# A nanobody on the surface of a DUF4258 protein

The surface we are looking at is built mostly from strands, with a bit of helix and the chain's N-terminus alongside, and it mixes hydrophobic side chains with polar and charged ones. It belongs to our target, a bacterial DUF4258 domain-containing protein, and a nanobody covers it using all three of its binding loops, the CDRs.

Target sequence: MDKPIRFDRHAKRRMKWRKISEEEVFSVINEPDKSETSIKGRINLYKGIGQRYLKVTYKEFSKEILIISVVDKGGV

Starting nanobody: QVQLVESGGGMVQPGGSLRLSCAASGFTVIDYPMAWVRRAPGKGPEWVSTISPGSGNTYYADSVKGRFTISRDNAKNTLYLQMNSLKPEDTALYYCARGKGIGGYSSVGGYGYWGQGTQVTVSS

Structure prediction before any mutation:
């Protein structure tokens, strides 16, 4: 039942600029530290990876999971 | 602390119905993937059904599809499994589980917190 994961073009662009790998995003979505619902059927996932604290926002559709944004919240 | 407490198990004849409940505390059920996993006598754990976070897409093992329905009541922070048309092979200890992430719904390893289970016995 694993749906394909697609990245929104804006999310991919931010990942490139911030040098966030798809591997790091997969680590967040497979084993987040925290999960929370958001508006418009979206889910926020959080995970600390090294010095990063990543927030990945996704939406689950019938045939795919779309990664809408990837943000490094900073190491605080 | 995260706690999951299952209830509603019992003995039922083939063709019967049962509804299982799982009261959750220490987190909000809508925020995480939630699942039912069962362990039949002499067998390892078998994934049964999952409801995804948020708007709640539902997923079922082929062996229960069309007979079982997963749902949740967000106001009561409770997960449910409606089991209809029960068969002897549905006899098992049923666990409520919380998912780690969005992958691995049909894998037992995708679930990090478990209850102690509630027994369902289907016999003539």

Nanobody residues are numbered sequentially, without an antibody scheme. Every structure and binding effect here is a model's prediction, and none is an experimental result. We compare each variant with the baseline, meaning the best design so far.

## CDR3 and the region around the target's helix

We begin with K100->F in CDR3, where the binder's lysine lies against the target's E31 and forms a salt bridge with it. This variant is predicted to bind far worse. The calculation cannot place the nanobody reliably, so we have no new contacts to inspect. A plausible reading is that an aromatic ring is a poor substitute for a positive charge beside a glutamate. We keep the lysine.

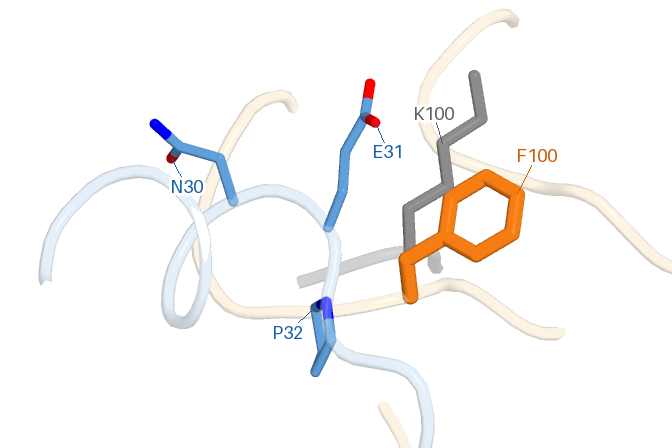
K100->F beside target N30, E31 and P32, with the old side chain in gray, the new one in orange and target residues in blue. These views use one predicted model apiece and draw its polar contacts as dashes; some don't hold up in repeat predictions, and the text doesn't count them.

Further along the loop comes G103->L, at a glycine that only grazes the target's I29 and N30. The edit is predicted to be advantageous, and it joins the baseline. Leucine rests against both residues, probably covering surface that glycine leaves open. Elsewhere, binder I102 picks up target L45, and the target's E60 gains a hydrogen bond from binder Y105 while losing its bond to binder N57.

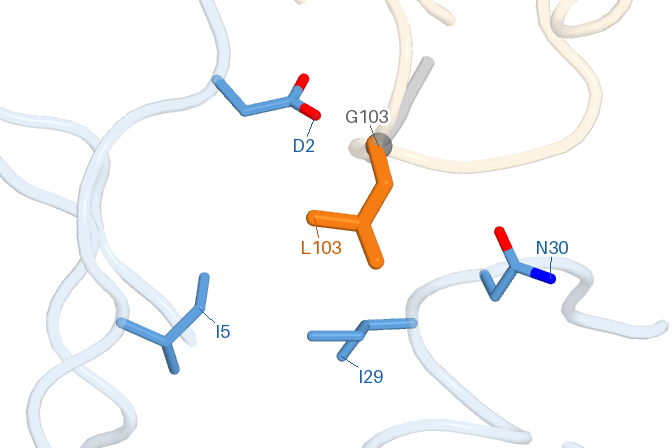
G103->L with the target's D2, I5, I29 and N30.

## CDR1 and the strand at target S35

Now consider Y32->F. In the baseline, this binder tyrosine leans on the target's S35 and hydrogen bonds to its backbone. The calculation strongly disfavors the edit, and we leave it behind. Phenylalanine still lies against S35, but the hydrogen bond is gone. Since the side chains differ only by a hydroxyl, that group likely supplies much of the position's value.

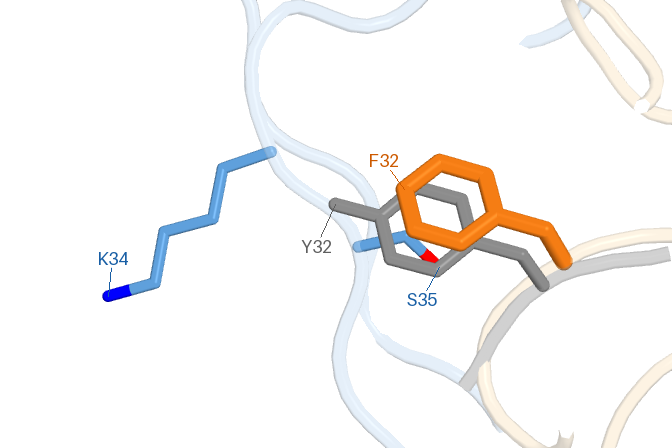
Y32->F next to the target's K34 and S35.

Y32->Q replaces the same tyrosine, with its ring contact and hydrogen bond at target S35, by a flexible amide. This variant scores far below the baseline. Glutamine hardly reaches S35, and binder I102 loses touch with target L45. Taken together, the substitutions suggest that the site needs a polar group held in place by a ring, so tyrosine stays.

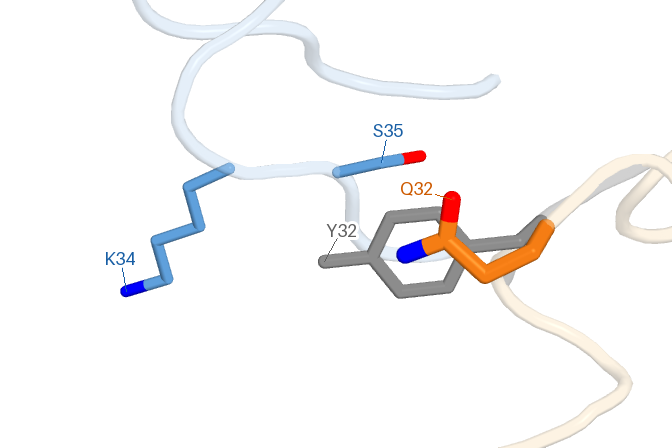
Y32->Q with target residues K34 and S35.

## CDR3, the target's N-terminus and a hydrophobic patch

Back in CDR3, S106->K changes a serine that sits against the target's M1. The edit is predicted to be tolerated, with no clear gain, and the baseline stands. Lysine merely brushes target D2, while binder L103 loses target N30 and binder Y105 loses its hydrogen bond to target E60. Opposite charges are close here, yet no salt bridge appears.

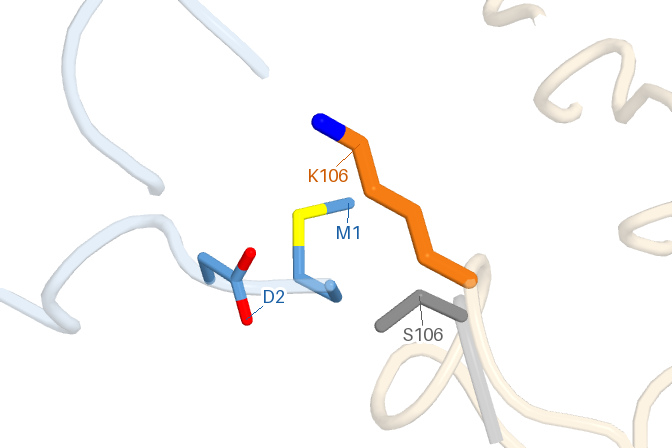
S106->K near the target's M1 and D2.

I102->L moves a branch along the side chain. The binder's isoleucine nestles among the target's I29, L45, Y58 and I65, and its backbone hydrogen bonds to that of I29. The change is expected to hurt, so isoleucine remains. Leucine preserves the backbone bond and most of the packing but misses L45, and binder Y105 again loses its bond to target E60. With size and hydrophobicity so similar, shape is the likely cause.

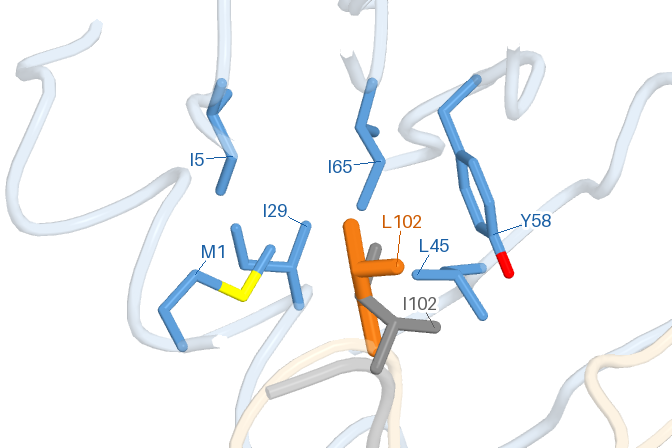
I102->L among target residues including I29, L45, Y58 and I65.

## CDR2 and the strands it faces

In CDR2 we have N57->L, at an asparagine that now makes only glancing contact with the target's K3, E60 and F61. This variant is predicted to bind better and becomes the baseline. Leucine settles against E60 and F61, and binder Y105 also gains packing with E60, although binder I102 gives up target L45. The gain probably comes from nonpolar contact, which both phenylalanine and the carbon stem of glutamate can offer.

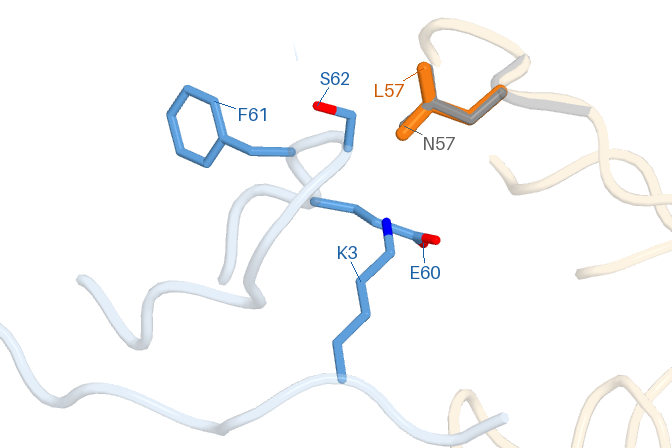
N57->L with the target's K3, E60, F61 and S62.

P53->W puts a large aromatic group where the binder's proline rests on the target's I43. It is predicted to be severely damaging and is dropped. No dependable arrangement of the complex emerges. We can only infer that tryptophan is too bulky for the space between the loop and the target.

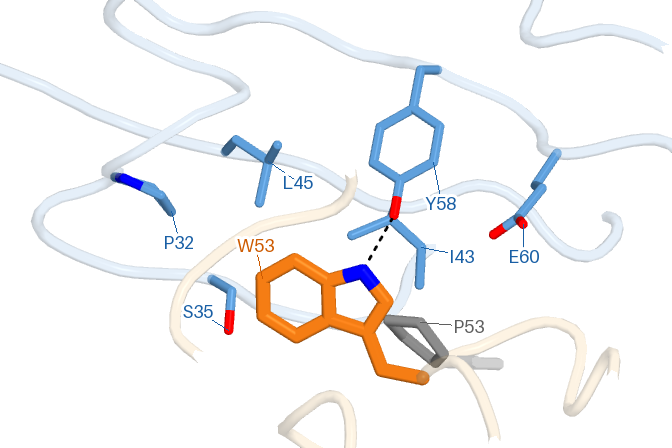
P53->W amid target residues including S35, I43, L45 and Y58.

## Charged and polar contacts across the loops

K100->E reverses the charge of the CDR3 lysine, which in this baseline lies against the target's E31. The variant scores far below the baseline, and lysine is retained. The new glutamate has only a faint contact with target P32, and repulsion from E31 is a reasonable explanation. Considering phenylalanine as well, the position seems to prefer a long, positive side chain.

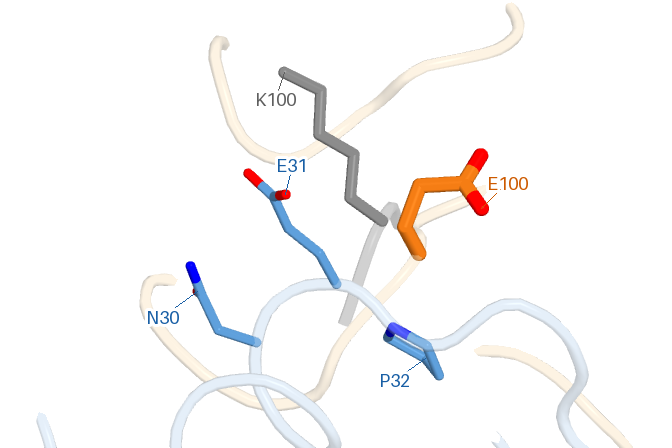
K100->E beside the target's N30, E31 and P32.

D31->K is the opposite reversal, in CDR1. The aspartate touches target E36 and hydrogen bonds to both the side chain and backbone of target T37, while its own backbone bonds to target S35. The calculation disfavors this edit, so we keep aspartate. Lysine holds the backbone bond and lies along S35 and E36, but the bonds to T37 vanish. Its side chain cannot accept hydrogen bonds, and a nearby glutamate apparently does not compensate.

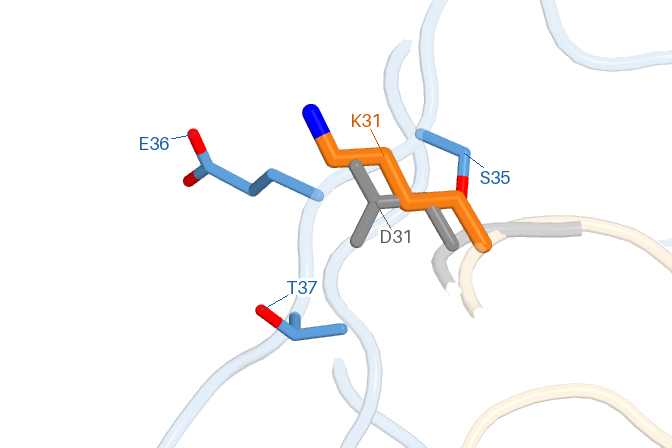
D31->K alongside target S35, E36 and T37.

Y59->R alters a CDR2 tyrosine that hydrogen bonds to the target's K3 and E60 and also presses against K3. The variant is predicted to bind worse and is set aside. Arginine forms a salt bridge with E60, and binder S52 gains a hydrogen bond there too, but the new positive charge sits close to K3. Binder K100 also loses contact with target E31. A neutral tyrosine may suit this spot because it can serve oppositely charged neighbors without repelling either.

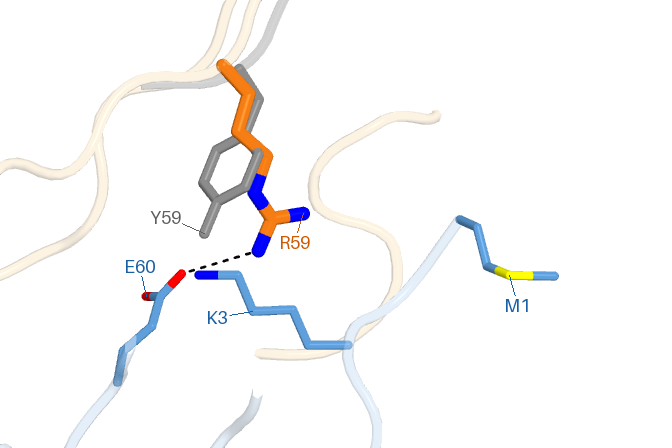
Y59->R with the target's M1, K3 and E60.

## CDR2 near target I43 and E60

With P53->A we return to the binder proline that touches target I43. This edit is favored by the calculation and is carried forward. Alanine maintains the I43 contact, and binder D31 adds packing against target S35. The local contacts alone do not explain the gain. Perhaps a small residue without proline's backbone constraint lets the loops seat more comfortably, which would also fit the tryptophan result.

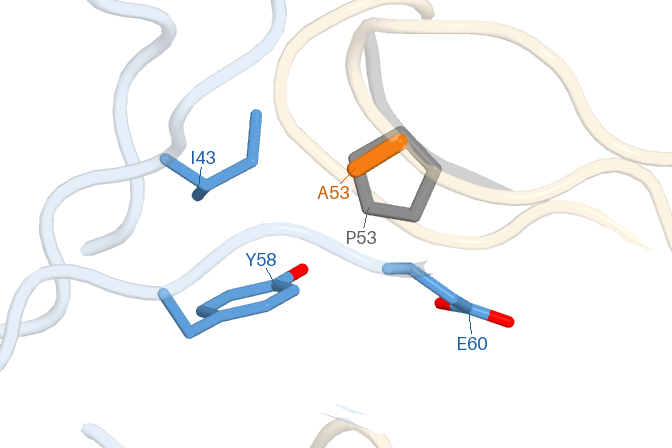
P53->A near the target's I43, Y58 and E60.

S55->G removes a binder side chain that just skims the target's E60. The variant scores about level with the baseline, and serine stays. Glycine makes no lasting contact with the target, which suggests that the serine's light touch contributes little.

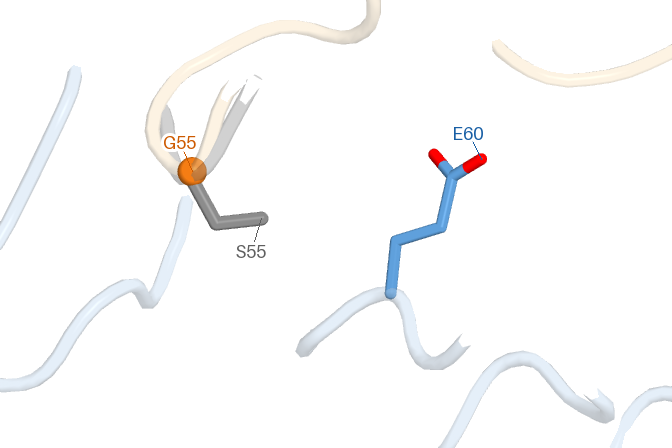
S55->G and the target's E60.

L57->S puts a small polar residue in place of the binder leucine lying against target E60 and F61. It is expected to hurt, and we hold on to leucine. Serine scarcely meets target K3 and E60, and binder Y105 loses its packing with E60, though a backbone hydrogen bond appears between binder G101 and target N30. With both asparagine and serine below leucine, nonpolar surface looks like the useful property here.

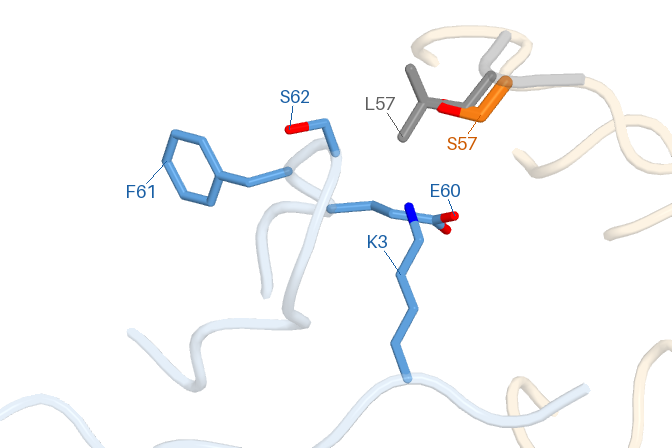
L57->S with target K3, E60, F61 and S62.

## Other positions in CDR3 and CDR1

S107->D introduces a negative charge at a CDR3 serine with no persistent target contact. The edit is predicted to be neutral and is not adopted. Aspartate also stays clear of the target, which probably explains the indifference. Binder D31 loses its packing against target S35 at no evident cost, so we should be wary of crediting that contact for the earlier gain with alanine.

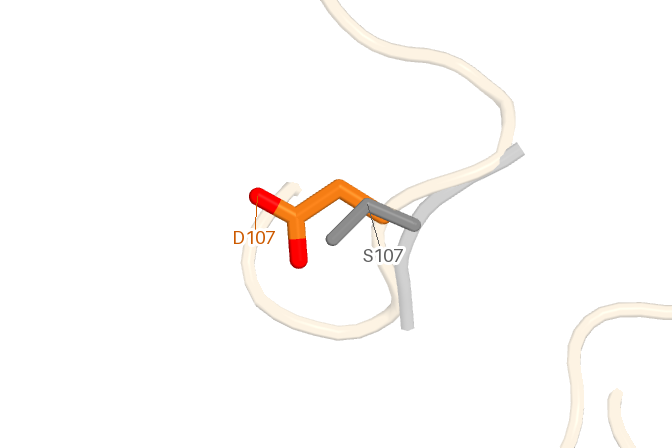
S107->D, with no target residue near enough to be drawn.

T28->N exchanges one polar residue for another in CDR1, where threonine has no stable partner on the target. The calculation finds essentially no difference, and the baseline is unchanged. Asparagine finds no partner either, so the position probably lies outside the working interface.

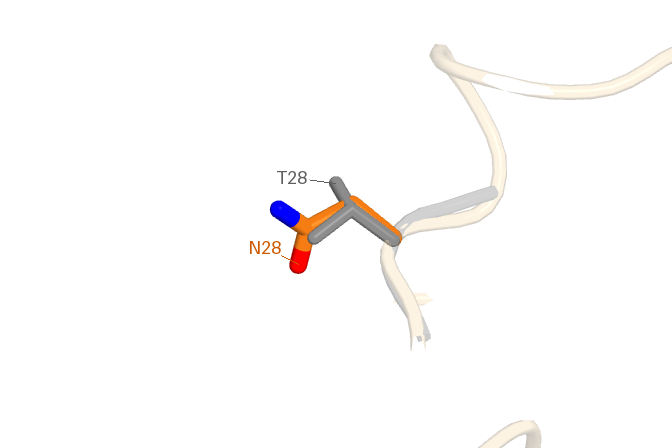
T28->N, with no target residue within drawing distance.

## The whole interface

The best design overall carries P53->A/N57->L/G103->L. It is predicted to bind far better than the starting nanobody, and its interface is modelled with confidence.

Final nanobody: QVQLVESGGGMVQPGGSLRLSCAASGFTVIDYPMAWVRRAPGKGPEWVSTISAGSGLTYYADSVKGRFTISRDNAKNTLYLQMNSLKPEDTALYYCARGKGILGYSSVGGYGYWGQGTQVTVSS

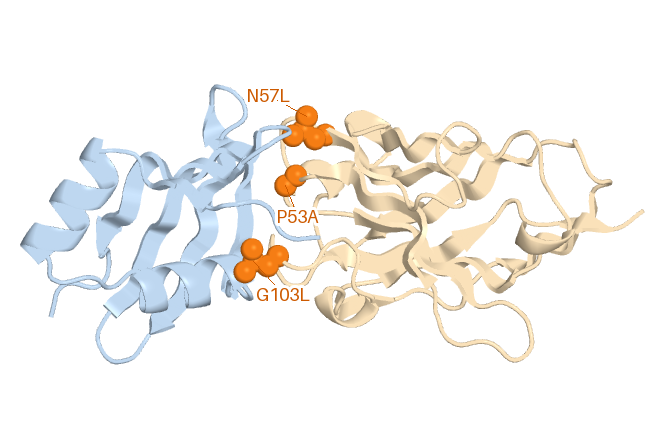
The final complex, with the target in pale blue, the binder in pale orange and the side chains changed by P53->A/N57->L/G103->L as orange spheres.

So what does this target want from a binder? Along its strand from S35 to T37, the predictions favor precise hydrogen bonding by the binder's D31 and Y32, with binder I30 packed alongside. They favor the positive K100 of the binder beside target E31, and its neutral Y59 bridging target K3 and E60. Binder Y105 also engages E60, while binder G104 and S106 hydrogen bond to the target's N-terminal residues.

For packing, the predictions favor aliphatic side chains matched to each site: isoleucine at binder position 102 against target I29, Y58 and I65, leucine at 103 over target I29 and N30, leucine at 57 against target E60 and F61, and a small alanine at 53 on target I43. Binder positions 28, 55, 106 and 107 appear indifferent to the substitutions tried.

The predictions argue against great bulk at binder position 53, small polar residues at 57, shifting the branch at 102, a positive charge at 31 or 59, and giving up the tyrosine at 32 or the lysine at 100. On this surface, they favor preserving the established polar contacts and adding nonpolar packing where a loop comes close to the target but leaves room.